User: The target is a bacterial ABM domain-containing protein. Where does my 69-residue minibinder sit on it?

Target sequence: MAIVVKYDVQGMDASRYDEIIRQLAAIGQGEPDGRMYHICYGDSERLQVIDVFEDYDRLNAFGQQLLPILQRLGIEVQPEAIEVYNIIEGRAD

Starting binder: NNYSPGERRARRFMFLLITSIVRVAKPRLARKKRELKTAGGGRAAELQAEIERLKTKIAELKAQAAQYQ

Predicted structure:
Amino acid sequence: MAIVVKYDVQGMDASRYDEIIRQLAAIGQGEPDGRMYHICYGDSERLQVIDVFEDYDRLNAFGQQLLPILQRLGIEVQPEAIEVYNIIEGRAD
Amino acid sequence: NNYSPGERRARRFMFLLITSIVRVAKPRLARKKRELKTAGGGRAAELQAEIERLKTKIAELKAQAAQYQ
Repeated sequence: MAIVVKYDVQGMDASRYDEIIRQLAAIGQGEPDGRMYHICYGDSERLQVIDVFEDYDRLNAFGQQLLPILQRLGIEVQPEAIEVYNIIEGRAD
Repeated sequence: NNYSPGERRARRFMFLLITSIVRVAKPRLARKKRELKTAGGGRAAELQAEIERLKTKIAELKAQAAQYQ
């Protein structure tokens, strides 16, 4: 059962976001198992993230991998898991 | 415990993540239990299995969250 995670990130600019992505990729988590969507949005000096995961276990496993990266970079994040009601795929023409 | 500021932030992140998952899972468990009251046959068996899996998952998550308090 799919689950949304909203990450409320403190002080994340593009360079900090890119560094998180680089470090995730370095540990094989650039495309983590069960993450259906990753959306980084907002002003380039105040970026935020929404992920959608296939289920609770996939989200929990990813959180365990993300944790030491956030610790090393000193990035404060408040995550909120929210149940998915429906997902409708769009068409890009 | 004598955690560094970075360790406290990391522990808080995991605690919030896990507890927010539990907050999603508990109402879902309650809905499945209500549905079971009127289900029959194969659907009732499916719901019973889902309920047991979800109860186990919630217990595991609560134990995990307690490690980060």

Model: The site spans a helical stretch of the target, from Y56 to Q71, and neighboring strands, chiefly V77 to E83. The binder's first helix lays F13, M14, L17, I21 and V24 along this surface, while its second helix adds polar contacts. All structures here come from modelling, and effects on binding are predicted from them, not measured.

User: Take the starting binder as the current lead, and make each mutation on whichever binder leads at the time. What does L17->I do?

Model: It is predicted to destabilize the complex. Both side chains rest against target L59 and P79 from the middle of the first helix, so the contacts leave the difference unexplained. Isoleucine branches closer to the backbone and may fit less comfortably.

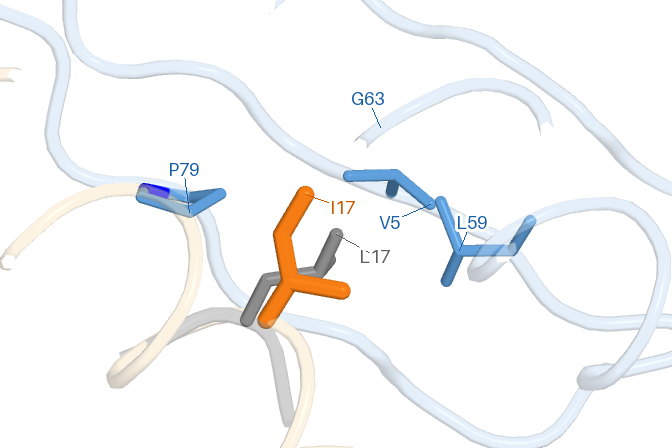
Binder L17->I, with the old side chain gray, the new one orange, and target V5, L59, G63 and P79 blue. Each close-up shows one of several predicted models, with close polar atoms joined by dashes; the text goes by what most predictions agree on, which may be fewer bonds.

User: What about Q64->M, in the binder's second helix?

Model: The predicted effect is negative. The glutamine hydrogen-bonds to target N60, whereas methionine only grazes target N60 and Q64. The mutant seems to give up a polar bond for very little packing.

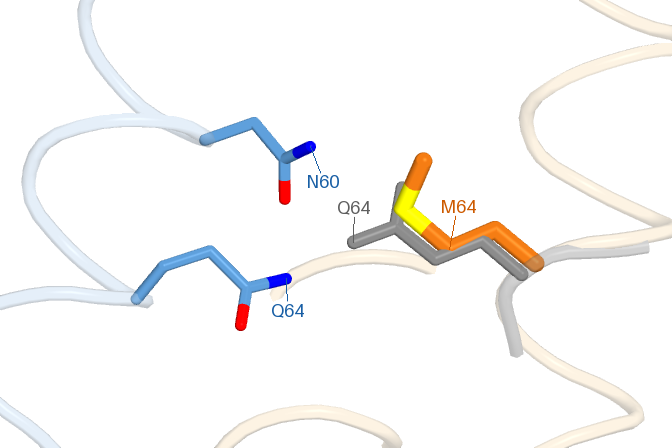
Binder Q64->M beside target N60 and Q64.

User: How does F13->V fare?

Model: It is predicted to destabilize the complex greatly. From the first helix, phenylalanine nestles among target Y7, G63, L66, L70, V77 and P79. With valine, the binder cannot be placed reliably. A small side chain probably leaves this hydrophobic pocket underfilled.

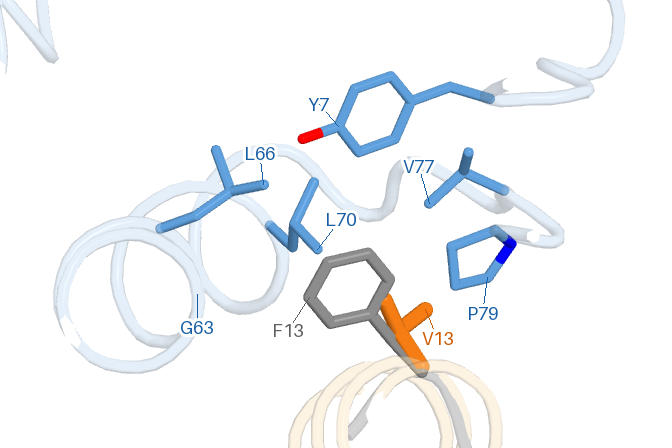
Binder F13->V among target Y7, G63, L66, L70, V77 and P79.

User: And L61->V?

Model: The predicted effect is strongly negative. This second-helix leucine only brushes target N60, yet the mutant has no dependable bound arrangement. So light a contact cannot explain that. Perhaps leucine supports the binder's own fold, and valine, smaller and less suited to helices, does not.

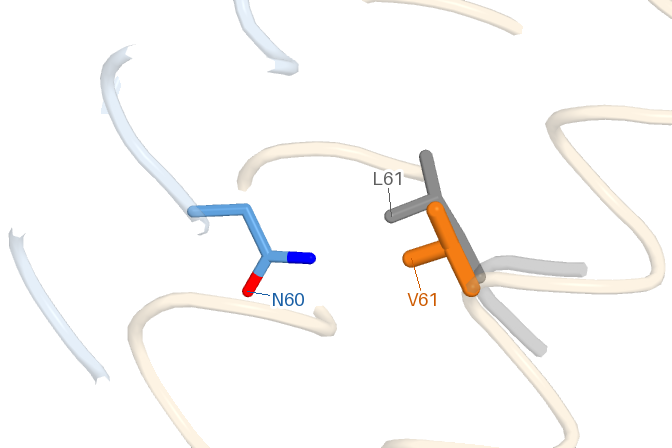
Binder L61->V near target N60.

User: What happens with L17->E?

Model: A large destabilization is predicted. Glutamate still lies against target L59 and P79, but the hydrogen bond from binder Y68 to target Q64 disappears. Burying a charge between nonpolar residues is probably costly. Taken with the isoleucine mutant, this suggests that both shape and hydrophobicity matter here.

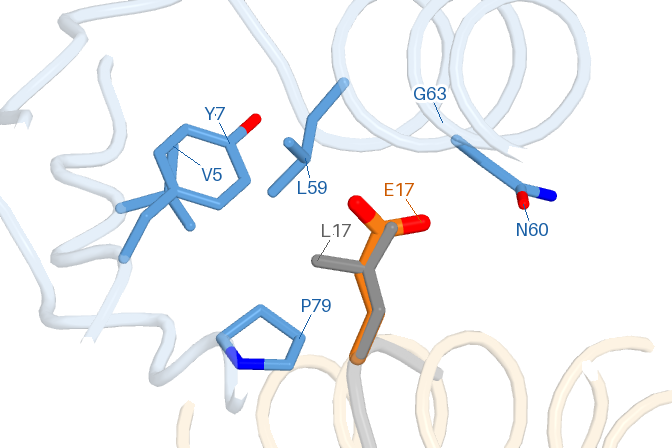
Binder L17->E with target V5, Y7, L59, N60, G63 and P79.

User: What does I21->N do, one turn along the helix?

Model: This mutation is predicted to destabilize the complex severely. Isoleucine sits against target Y56 and L59. Asparagine keeps the tyrosine contact and hydrogen-bonds to target N60, but loses the leucine. Binder Q64 also loses its bond to target N60, while binder K57 gains contact with target Y56. The new bond apparently just replaces another, at the price of hydrophobic packing.

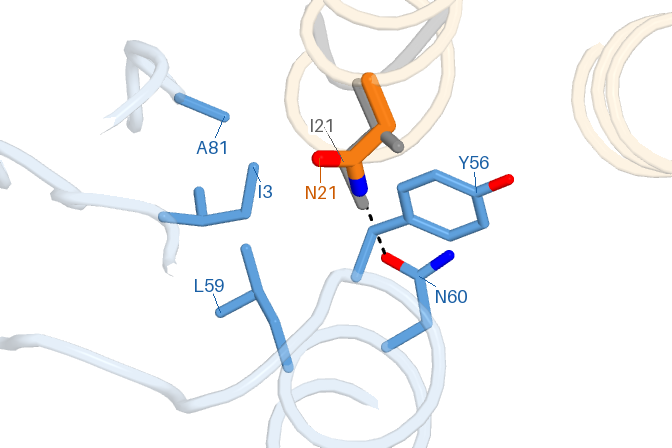
Binder I21->N with target I3, Y56, L59, N60 and A81.

User: How about G6->Q?

Model: Predicted stability is essentially unchanged, so glycine stays. Near the start of the first helix, either residue merely skims target Q71, and the added side chain finds no firm partner.

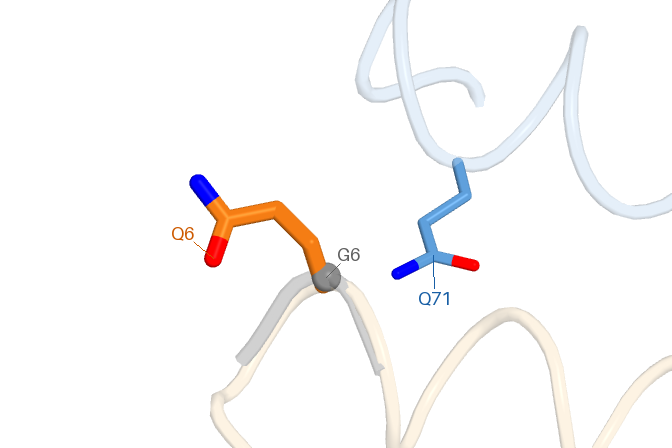
Binder G6->Q near target Q71.

User: And V24->L?

Model: The predicted effect is neutral, and valine is kept. In the first helix, it touches target I3, Y56, I82 and E83. Leucine adds target M1 and A81 but lets go of Y56, and binder S20 loses contact with target E80. The gains and losses may cancel.

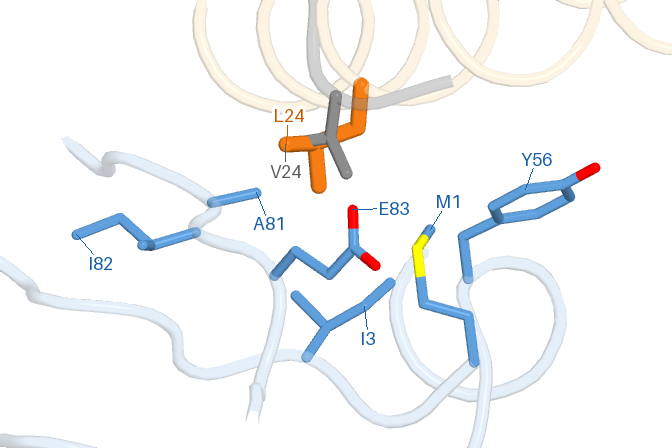
Binder V24->L among target M1, I3, Y56, A81, I82 and E83.

User: What comes of A25->S, next door?

Model: It is predicted to destabilize the complex. Alanine fits against target Y56, which serine hardly reaches. Binder V24 also loses that ring, although binder K57 gains it. A small nonpolar side chain seems to suit this spot better than a hydroxyl.

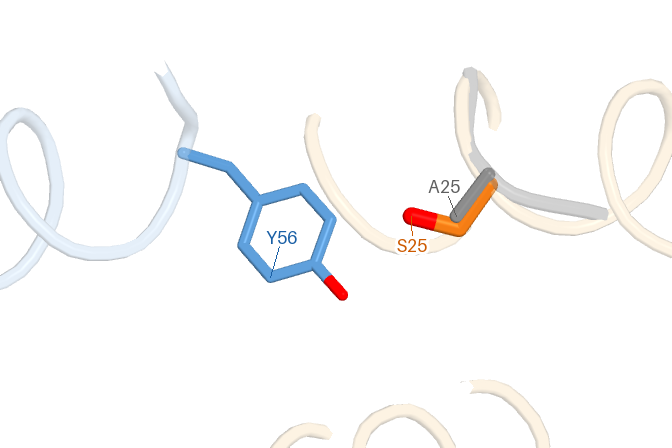
Binder A25->S beside target Y56.

User: What about R9->K?

Model: The predicted effect is positive, and this mutant becomes the current lead. Early in the first helix, arginine leans on the target loop at G74 and E76. Lysine stays against E76 and hydrogen-bonds to the G74 backbone. That bond plausibly outweighs a contact lost between binder V24 and target Y56.

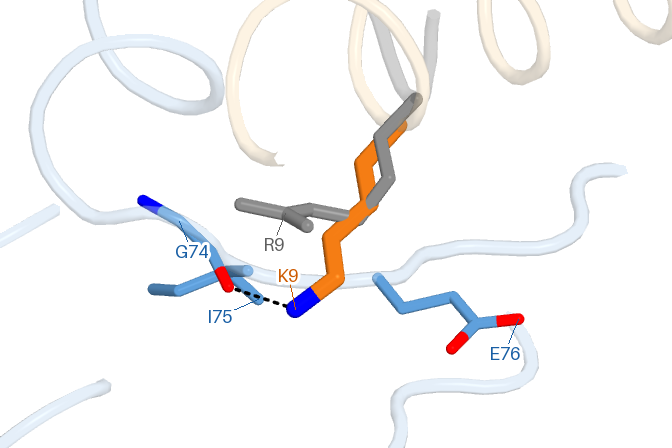
Binder R9->K beside target G74, I75 and E76.

User: With binder K9 in place, what does Y68->F do?

Model: No real change in stability is predicted, so tyrosine remains. At the end of the second helix, it hydrogen-bonds to target Q64 and lies against target L67. Phenylalanine keeps only the packing, which suggests that the hydroxyl contributes little.

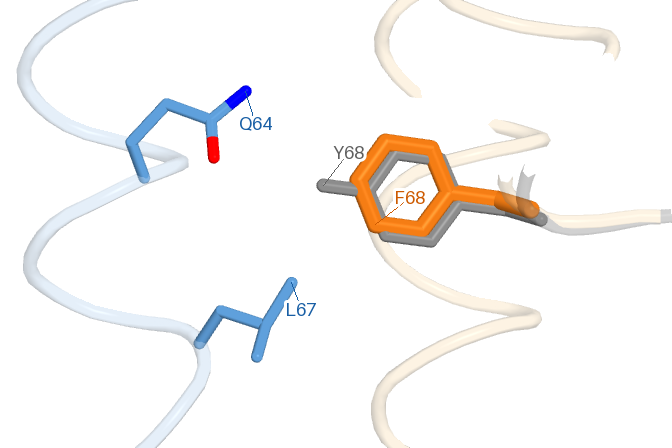
Binder Y68->F with target Q64 and L67.

User: How does L54->I fare?

Model: Its predicted effect is negligible, and it is not carried forward. The second-helix leucine touches target Y56, while isoleucine makes no consistent contact. The salt bridge from binder R28 to target E83 also goes. The contacts do not reveal why these losses are tolerated.

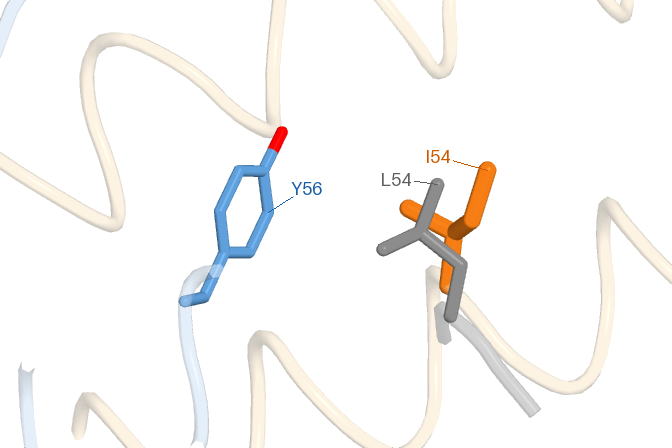
Binder L54->I near target Y56.

User: And I18->L, in the first helix?

Model: It is predicted to stabilize the complex, and joins K9 in the current lead. Either residue only grazes target N60, but binder R12 now meets target Q78, and binder V24 regains target Y56. The benefit may be indirect, with leucine helping the helix settle along the site.

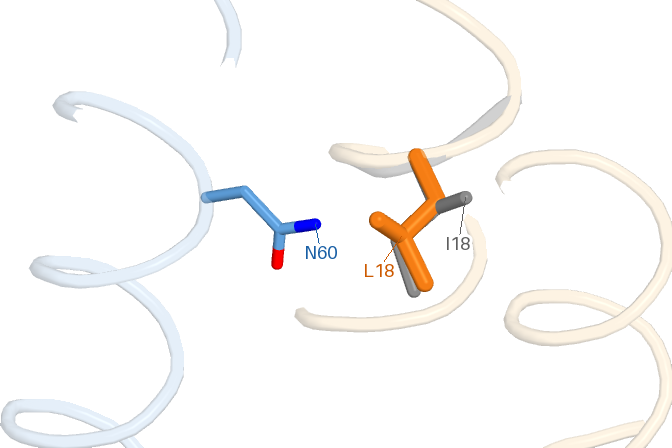
Binder I18->L near target N60.

User: What about L18->M at that same position?

Model: Here the predicted effect is negative, so leucine stays. Methionine retains the faint touch on target N60 and adds another on target Q64, which hardly explains the result. Its greater flexibility might support the helix less well.

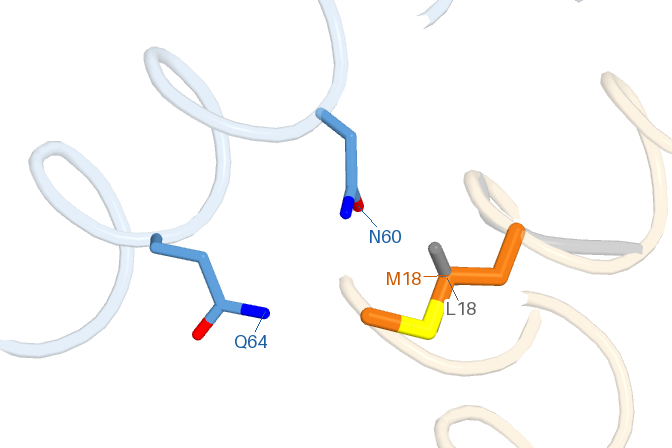
Binder L18->M near target N60 and Q64.

User: What does P27->R do?

Model: The mutation is predicted to stabilize the complex, and the current lead takes it on. Neither residue has a lasting target contact. However, binder R28 gains a hydrogen bond to the target M1 backbone and packing against target Y56, and binder I21 reaches target N60. Meanwhile, binder R12 loses target Q78, and binder V24 loses target I3 and A81. Proline disrupts helical hydrogen bonding, so replacing it may let the first helix position R28 better.

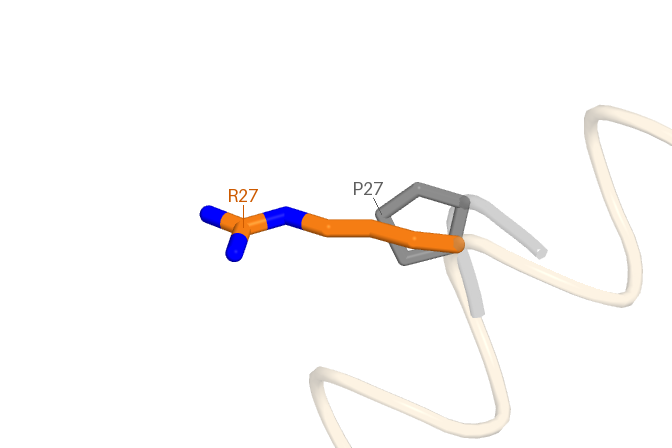
Binder P27->R, with no target residue close enough to draw.

User: How does V24->M do on that background?

Model: The predicted effect is negative. Methionine keeps valine's contacts with target Y56, I82 and E83 and adds target M1 and I3. But binder R28 loses its backbone bond to target M1 and its contact with target Y56, and binder I21 parts from target N60. The longer side chain may displace useful neighbors.

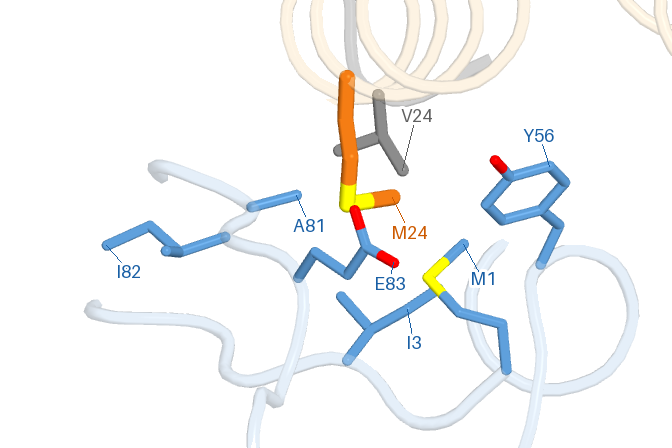
Binder V24->M among target M1, I3, Y56, A81, I82 and E83.

User: And R8->K?

Model: The complex is predicted to be about as stable as before, so arginine stays. Neither side chain engages the target steadily from this first-helix position, and the charge is conserved. Binder R28 loses packing against target E83, at no evident cost.

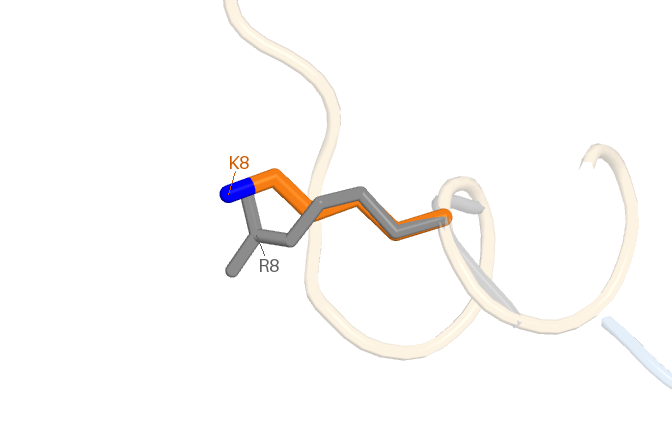
Binder R8->K, with no target residue near enough to show.

User: Which design comes out best overall?

Model: The one carrying R9->K, I18->L and P27->R, which is predicted to form a far more stable complex than the starting binder. Its interface is modelled with confidence.

Final binder: NNYSPGERKARRFMFLLLTSIVRVAKRRLARKKRELKTAGGGRAAELQAEIERLKTKIAELKAQAAQYQ

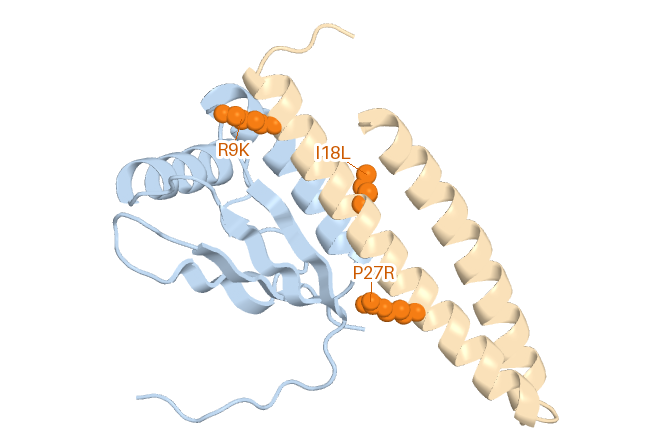
The whole final complex, with the target pale blue, the binder pale orange, and side chains that differ from the start as orange spheres.

User: What does this target want from a binder?

Model: The predictions favor a helix with a well-fitted hydrophobic face. On the binder, that means a large aromatic at 13 for the pocket around target L66, L70 and V77, leucine at 17 against target L59 and P79, and nonpolar I21 and A25 against target Y56. Valine suffices at binder position 24, where leucine brings no gain and methionine is disfavored.

Around that face, they favor polar links: binder K9 and R28 to the backbone of target G74 and M1 respectively, and binder Q64 to target N60. The final model also pairs binder R28 and R31 with target E83, and binder K57 with target D57, though no mutant tests those side chains directly. Positions with little target contact matter too, with leucine preferred at binder 18 and 61, and arginine over proline at 27.

The predictions argue against shrinking binder F13 or L61, putting charged or polar groups at binder 17, 21 or 25, and adding bulk that costs neighboring contacts.